The target is an Rrf2 family transcriptional regulator: MNTSSRFTVGIHILTLLAYGGGEAMTSEYMAGSVNTNPVVIRRLLSLLRAARLVTSQGGPGGGWQLARPARGITLRDVYLATEGNTLFPMHPNAPNPRCPVGSTIQSALSGHFDDARHALEQQLGQTTIADLVQEVKTQPR

The starting antibody Fv, its heavy chain (HC) and light chain (LC) each numbered sequentially: VH: QVQLQESGPGLVKPSETLSLTCAVSGYSVSDLRLAGWIRQPPGKGLEWIGSIFLSEYPDYNPSLKSRVTISVDTSKNQFSLKLSSVTAADTAVYYCAGLPQPDVFFDNWGQGTLVTVSS VL: QSVLTQPPSVSAAPGQKVTISCSGSSSNIGLHIVSWYQQLPGTAPKKLIYDDDERPSGIPDRFSGSKSGTSATLGITGLQTGDEADYYCGTFDDTLGPVFGGGTKLEIK

Predicted complex (target, then binder):
């Protein structure tokens, strides 16, 4: 289970970029909406750029924008960009290889943990950034 | 905990393909956020060659893009560099580097291997 | 020449402090986070600063990073002879991807 705010803030960033109609936004402007330091936003923008979800352009009128349409970006895309593949880490130290449980438990669990991760990712794959923009626009204030 | 080790020929003839492998230990190569290559000509600075994001999305230095391939072999827990059509200008120490966590720049570097391009 | 400009060398006495500058543009430092690397003679580079001003575990607090506009600065206080190395800034460029500065040789005299 992920406990990081990187995923949530990443979604917030992409939803802002989509809500704004495609005009470039600065990290300072987005930091104002998220209510955080601009450096936190720049870190997340770097993660999202590496995942090809945003692009940047320097100079006057520059900033950040979506790399592809909001309807083509799922919450799964953001999850992979911000959190990586491991949902439940294994033991910090190798279990005792002379114990029948210790020698087999990680192998026995790996398939079950993969299944849980895939189910999470499948659920997140059903919602797009465009869906969230629509939800924001229709919510009472 | 992540350890990276370069291997491959130290001498390559001009016009041939430079081929290097990075062995990854202490971590699964498929779980590396970034796996990449950086080079350093003798007495000069660092130059990024390319990297692959989540074992799926390669990105290459524009000046090298037409000659570079980076690939991942999950069964051997390795990733590799191929640089085609080499010249003396490609003589450098080649480093593999990896990033196991969400971050922007490489965290773990191999020791480096010198590749000389000479007839 | 790199798109990130560093002085070729700096020098100071043991116990003193130095700063190393890294000048870029709105297409790199102005939009993207900066890292710093230390390369001791004959060794691979080691990450010294990330996210503009953060230190990895094991890096002492006499190393510091800062960023303003399109420029970044590495500060080193309490200089020791073991700090003699090459120092590189690194960031992302909108056109070139990951880029490094030309490097700064720190000499302890």
């Amino acid at each position: 289970m992920n406990t990081s705010s990187r995923f949530t803030v990443g979604i917030h960033i992409l939803t802002l970029l989509a809500y704004g109609g495609g005009e470039a936004m600065t990290s300072e402007y987005m930091a104002g909406s998220v209510n955080t330091n601009p450096v936190v936003i720049r870190r997340l923008l770097s993660l999202l750029r590496a995942a090809r979800l945003v692009t940047s352009q320097g100079g006057p009128g520059g900033g950040w924008q979506l790399a592809r349409p909001a309807r083509g970006i799922t919450l799964r895309d953001v999850y992979l960009a911000t959190e990586g593949n491991t949902l439940f880490p294994m033991h910090p130290n190798a279990p005792n290889p002379r114990c029948p449980v210790g020698s087999t438990i990680q192998s026995a669990l790996s398939g079950h943990f993969d299944d849980a991760r895939h189910a999470l990712e499948q659920q997140l794959g059903q919602t797009t950034i465009a869906d969230l923009v629509q939800e924001v626009k229709t919510q009472p204030r | 905990q992540v350890q990276l080790q370069e291997s491959g020929p130290g001498l390559v003839k001009p016009s041939e393909t430079l081929s290097l492998t990075c062995a990854v230990s202490g971590y699964s190569v498929s779980d590396l956020r970034l796996a990449g290559w950086i080079r350093q000509p003798p007495g000069k600075g660092l130059e990024w060659i390319g990297s692959i994001f989540l074992s799926e999305y390669p990105d290459y230095n524009p000046s090298l893009k037409s000659r570079v391939t980076i690939s991942v072999d999950t069964s051997k827990n390795q990733f590799s560099l191929k640089l085609s059509s080499v010249t003396a200008a490609d003589t450098a120490v080649y480093y593999c580097a990896g990033l196991p966590q969400p971050d922007v720049f490489f965290d773990n570097w191999g020791q480096g291997t010198l590749v000389t391009v000479s007839s | 020449q790199s798109v990130l400009t560093q002085p070729p060398s700096v020098s100071a006495a043991p116990g003193q402090k130095v700063t190393i500058s890294c000048s870029g543009s709105s297409s790199n430092i102005g939009l993207h986070i900066v890292s710093w690397y230390q390369q001791l003679p004959g060794t691979a580079p080691k990450k010294l600063i990330y996210d503009d001003d953060e230190r990895p575990s094991g890096i002492p607090d006499r190393f510091s990073g800062s960023k303003s506009g399109t420029s970044a600065t590495l500060g080193i206080t309490g200089l020791q002879t073991g700090d003699e190395a090459d120092y590189y800034c690194g960031t992302f460029d909108d056109t070139l991807g990951p880029v490094f500065g030309g490097g700064t040789k720190l000499e302890i005299k």

Every structure and binding outcome here comes from a computed prediction, not a measurement.

LC H32 hydrogen-bonds to target S56 and rests against W64. Does the replacement LC H32V bring about stronger binding than that of the starting design?

Prediction: No, binding weakens. The valine still meets target W64 but cannot hydrogen-bond through its side chain, and LC D94 also loses its bond to target S56. New hydrogen bonds elsewhere apparently do not make up for this.

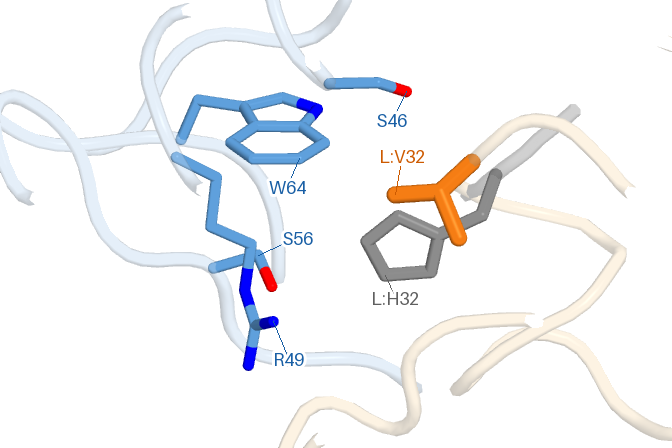
LC H32V, with the old side chain gray, the new one orange, and target S46, R49, S56 and W64 blue. Dashes in these pictures mark polar contacts in a single prediction; only those that persist from model to model count as bonds in the text.

LC D94 lies against target S56, hydrogen-bonding to it and to the G58 backbone. True or false: LC D94E strengthens binding to the target.

Prediction: False; binding is essentially unchanged. The longer glutamate keeps the S56 bond and forms a salt bridge with target R49. That gain may be offset by the loss of the G58 bond and of the bond from LC H32 to target S56.

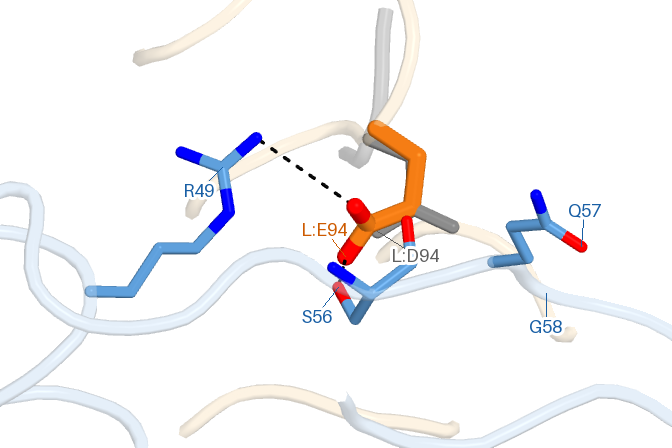
LC D94E beside target R49, S56, Q57 and G58.

HC V104, in CDR-H3, sits against target S46. Does HC V104Q reduce the binder's affinity for the target?

Prediction: Yes, affinity seems to decrease sharply. The variant cannot be placed reliably on the target, so its contacts are unknown. A longer, polar side chain may fit poorly where the compact valine meets the target helix.

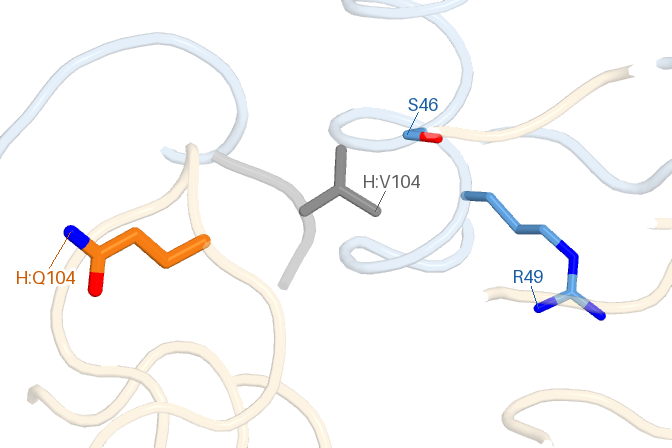
HC V104Q near target S46 and R49.

Does LC D94H, which replaces the aspartate bonded to target S56 and G58, bring about stronger binding than that of the best design so far?

Prediction: No, binding weakens greatly. Histidine touches target S56 and Q57 but makes none of the aspartate's hydrogen bonds. Since glutamate is tolerated, an acidic group that bonds to S56 probably matters more than simple contact.

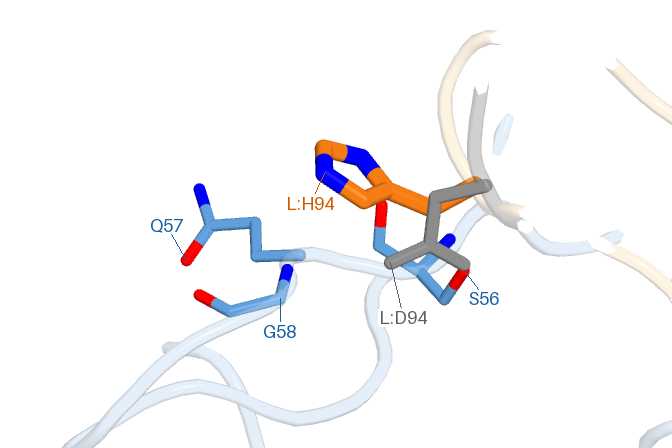
LC D94H with target S56, Q57 and G58.

LC D51, in CDR-L2, lies against target R43 and forms a salt bridge with it. True or false: LC D51P strengthens binding.

Prediction: False; binding gets much weaker. No dependable bound structure emerges. Proline removes the charge that pairs with the arginine and also restricts the backbone, and either could be responsible.

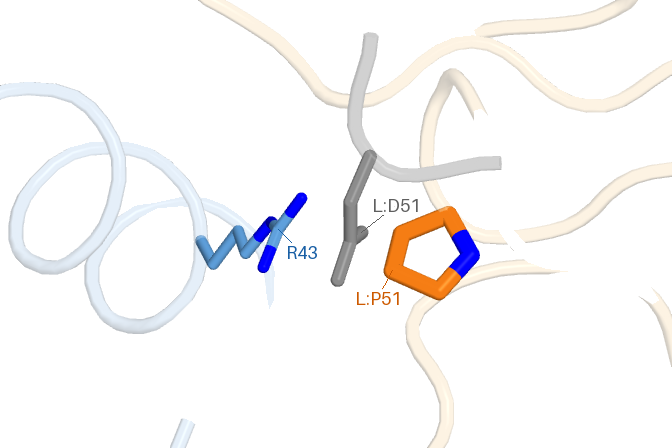
LC D51P next to target R43.

LC S26, in CDR-L1, hydrogen-bonds to the backbone of target G59. Does LC S26D reduce affinity?

Prediction: No, affinity seems steady. The aspartate gives up that bond and rests against target G58, which suggests that the bond is dispensable. With no clear gain, the serine stays.

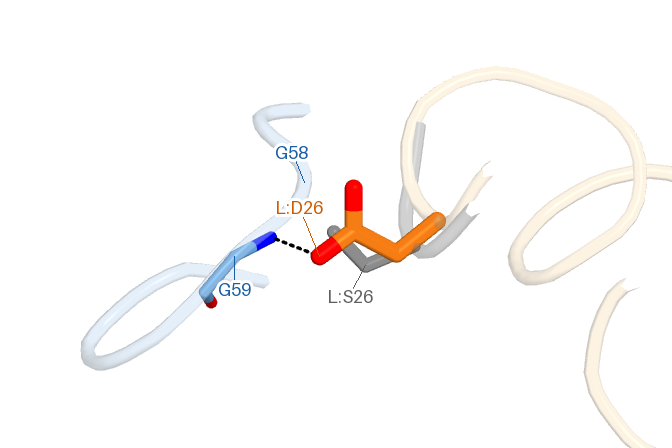
LC S26D alongside target G58 and G59.

LC F92, in CDR-L3, presses against target R49. Does LC F92L bring about stronger binding?

Prediction: No, binding weakens. Leucine still touches R49, so the contacts alone do not explain the decline. A flat aromatic ring may offer the arginine a better surface than a branched aliphatic side chain does.

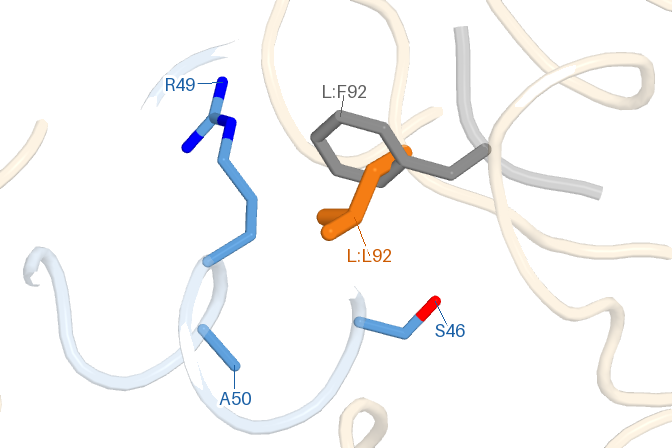
LC F92L with target S46, R49 and A50.

HC F53, in CDR-H2, covers target A50 and A51. True or false: HC F53V strengthens binding to the target.

Prediction: False; binding is about the same. Valine meets target A51 and R52, while HC R33 moves a hydrogen bond from the backbone of target A81 to that of E83. A smaller hydrophobic residue seems sufficient here, but it is not kept.

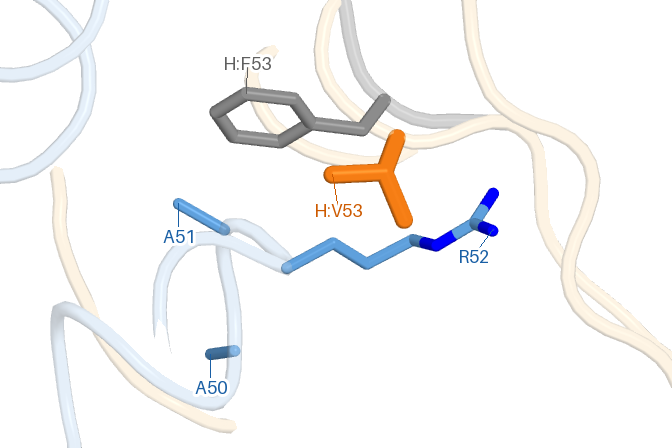
HC F53V near target A50, A51 and R52, with the old binder laid onto the new pose.

HC P102 touches target L47, LC I33 touches target R42, and LC D51 pairs with target R43. Does HC P102V/LC I33T/LC D51G reduce affinity?

Prediction: Yes, affinity seems to fall steeply. How this variant sits on the target is uncertain. Like LC D51P, it removes the acidic partner of R43, a plausible cause, although the three replacements cannot be judged separately.

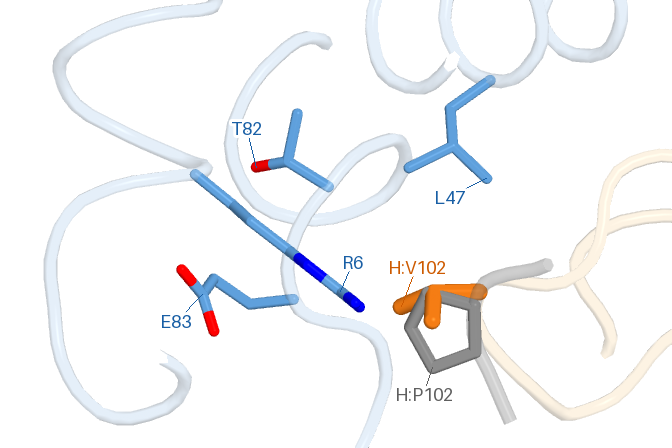
HC P102V among target R6, L47, T82 and E83.

HC D31 grazes target N85, LC S26 bonds to target G59, and LC D94 bonds to target S56 and G58. Does HC D31A/LC S26Y/LC D94Y bring about stronger binding than that of the best design so far?

Prediction: No, binding weakens, and the starting design still stands. The HC A31 backbone bonds to target N85, and LC Y26 reaches target G58 and G62, bonding to the latter's backbone. LC Y94 lies along target S56, Q57 and G58 without hydrogen-bonding. That echoes LC D94H and may explain the decline, though the other replacements could contribute.

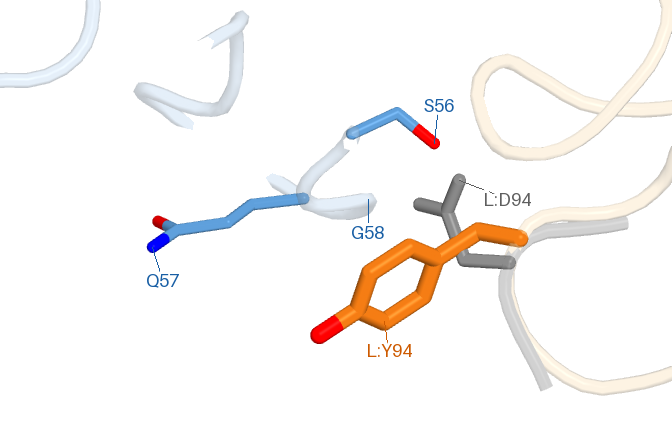
LC D94Y beside target S56, Q57 and G58.

HC P102, in CDR-H3, rests on target L47. True or false: HC P102L strengthens binding.

Prediction: True, binding improves, and this variant becomes the best design so far. Leucine keeps the L47 contact and extends to target R6 and T82. It may fill the space better, or removing proline may let the loop settle more comfortably.

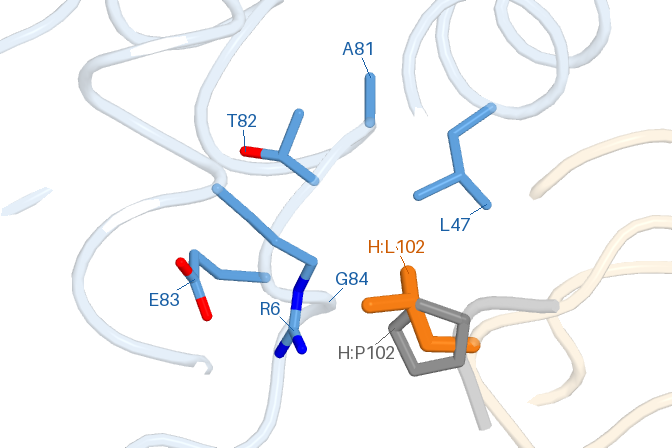
HC P102L with target R6, L47, A81, T82, E83 and G84.

HC P58, in CDR-H2, hydrogen-bonds through its backbone to target R52. Does adding HC P58I reduce affinity?

Prediction: No, affinity seems to increase, and the replacement is carried forward with HC P102L. The backbone bond persists. HC Y57 gains contact with target A51, LC I33 meets target R42, and HC R33 bonds to the target E83 backbone, while HC L102 leaves target L47. The benefit looks indirect, perhaps coming from an adjustment of the loop.

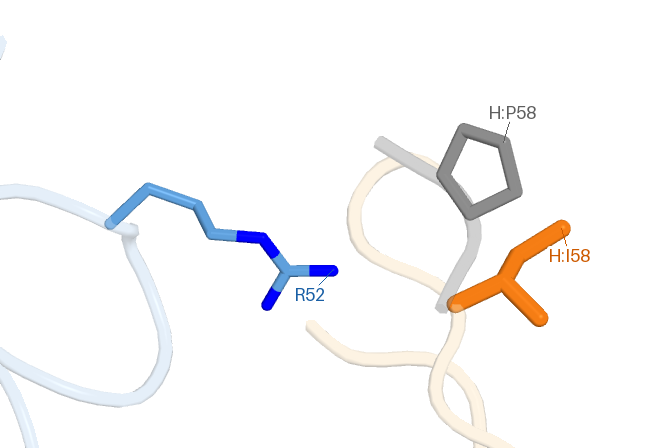
HC P58I next to target R52.

LC L31, in CDR-L1, now touches target Q57 and G63. Does LC L31M bring about stronger binding than that of the best design so far?

Prediction: No; binding roughly matches it, and leucine stays. The flexible methionine spreads across target S56, G58, G63 and W64 but leaves Q57, apparently trading one adequate fit for another.

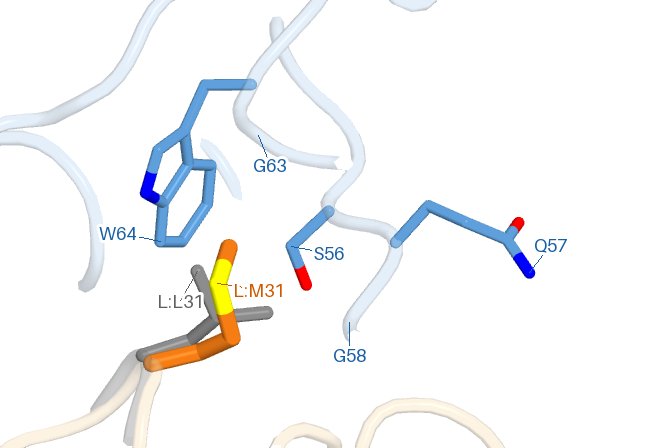
LC L31M among target S56, Q57, G58, G63 and W64.

LC I33 lies against target R42 and LC F92 against target R49, while LC P98 has no consistent contact with the target. True or false: LC I33L/F92W/P98F strengthens binding.

Prediction: True, binding improves, and all three replacements are kept. LC L33 spans target R42 and R43, LC W92 stays on target R49, and LC F98 still lacks a stable contact. A salt bridge forms between HC D59 and target R49, while that between LC D52 and target R42 disappears. A broader ring against R49 would fit the result for LC F92L, but no single replacement can be credited.

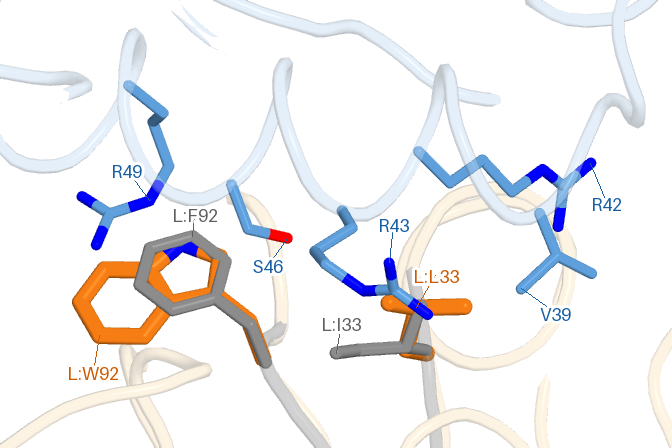
LC I33L/F92W with target V39, R42, R43, S46 and R49.

HC Y57 covers target A50, A51 and R52, HC L102 no longer holds a steady contact, and LC D94 bonds to target S56 and G58. Does HC Y57K/HC L102N/LC D94Q reduce affinity?

Prediction: Yes, affinity seems to drop greatly. The modelled complex is too uncertain to show contacts. Possible causes include a positive lysine near target R52, a polar residue in place of the leucine, and the loss of the acid facing target S56.

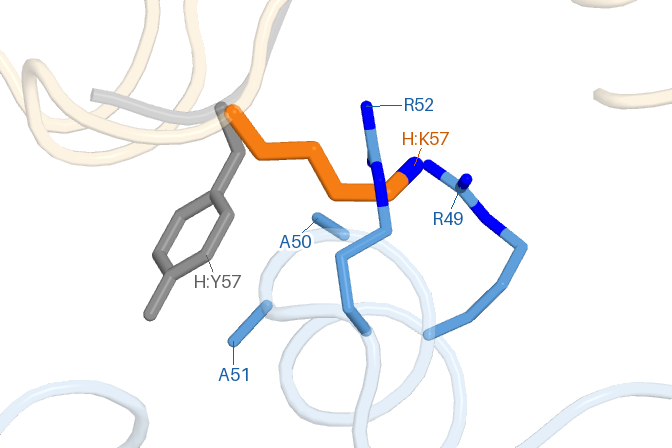
HC Y57K near target R49, A50, A51 and R52, with the variant laid onto the earlier design's pose.

HC D59, in CDR-H2, forms salt bridges with target R49 and R52. Does HC D59E bring about stronger binding?

Prediction: No, binding becomes far weaker. The glutamate finds no lasting partner and the binder shifts, separating HC F53 from target L47 and LC S26 from target G58. Since the charge is unchanged, the extra length probably spoils the fit to the arginines.

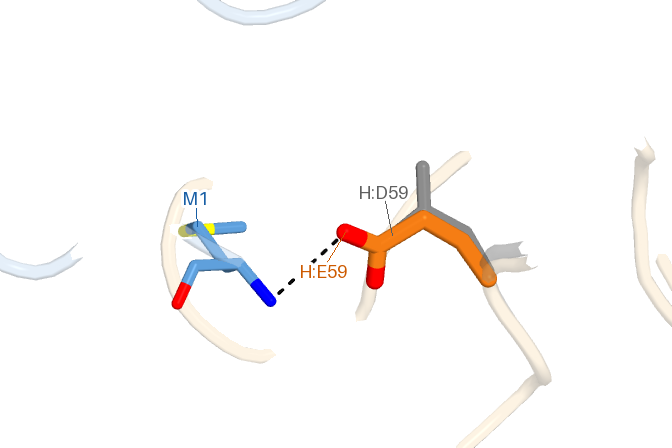
HC D59E and target M1, with the old binder laid onto the new pose.

The best design overall carries HC P58I/P102L and LC I33L/F92W/P98F, and is predicted to bind far better than the start, with a confidently modelled interface: VH: QVQLQESGPGLVKPSETLSLTCAVSGYSVSDLRLAGWIRQPPGKGLEWIGSIFLSEYIDYNPSLKSRVTISVDTSKNQFSLKLSSVTAADTAVYYCAGLPQLDVFFDNWGQGTLVTVSS VL: QSVLTQPPSVSAAPGQKVTISCSGSSSNIGLHLVSWYQQLPGTAPKKLIYDDDERPSGIPDRFSGSKSGTSATLGITGLQTGDEADYYCGTWDDTLGFVFGGGTKLEIK

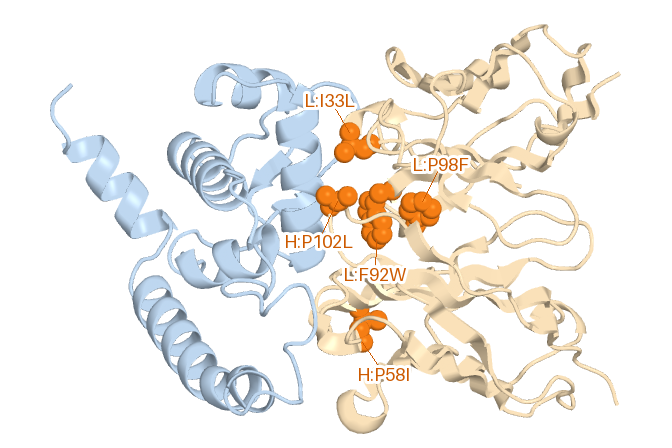
The whole final complex, with the target pale blue, the binder pale orange, and side chains that differ from the start as orange spheres.

The predictions favor a binder that meets this target's arginines with acids and broad packing surfaces. Aspartate suits LC 51, opposite target R43, and HC 59, opposite target R49 and R52. An aromatic ring suits LC 92 against target R49, while HC Y57 lies on target R52 and LC L33 on target R42 and R43. Target S56 appears to want hydrogen-bonding partners, supplied by LC H32 and either aspartate or glutamate at LC 94.

Along the target helix from S46 to A51, the predictions favor compact valine at HC 104 and accept phenylalanine or valine at HC 53. They also prefer isoleucine at HC 58 and leucine at HC 102 to proline, possibly because of loop shape. They argue against removing the acids at LC 51 and LC 94, lengthening HC D59, putting glutamine at HC 104, or giving up the bonds to target S56 for packing alone.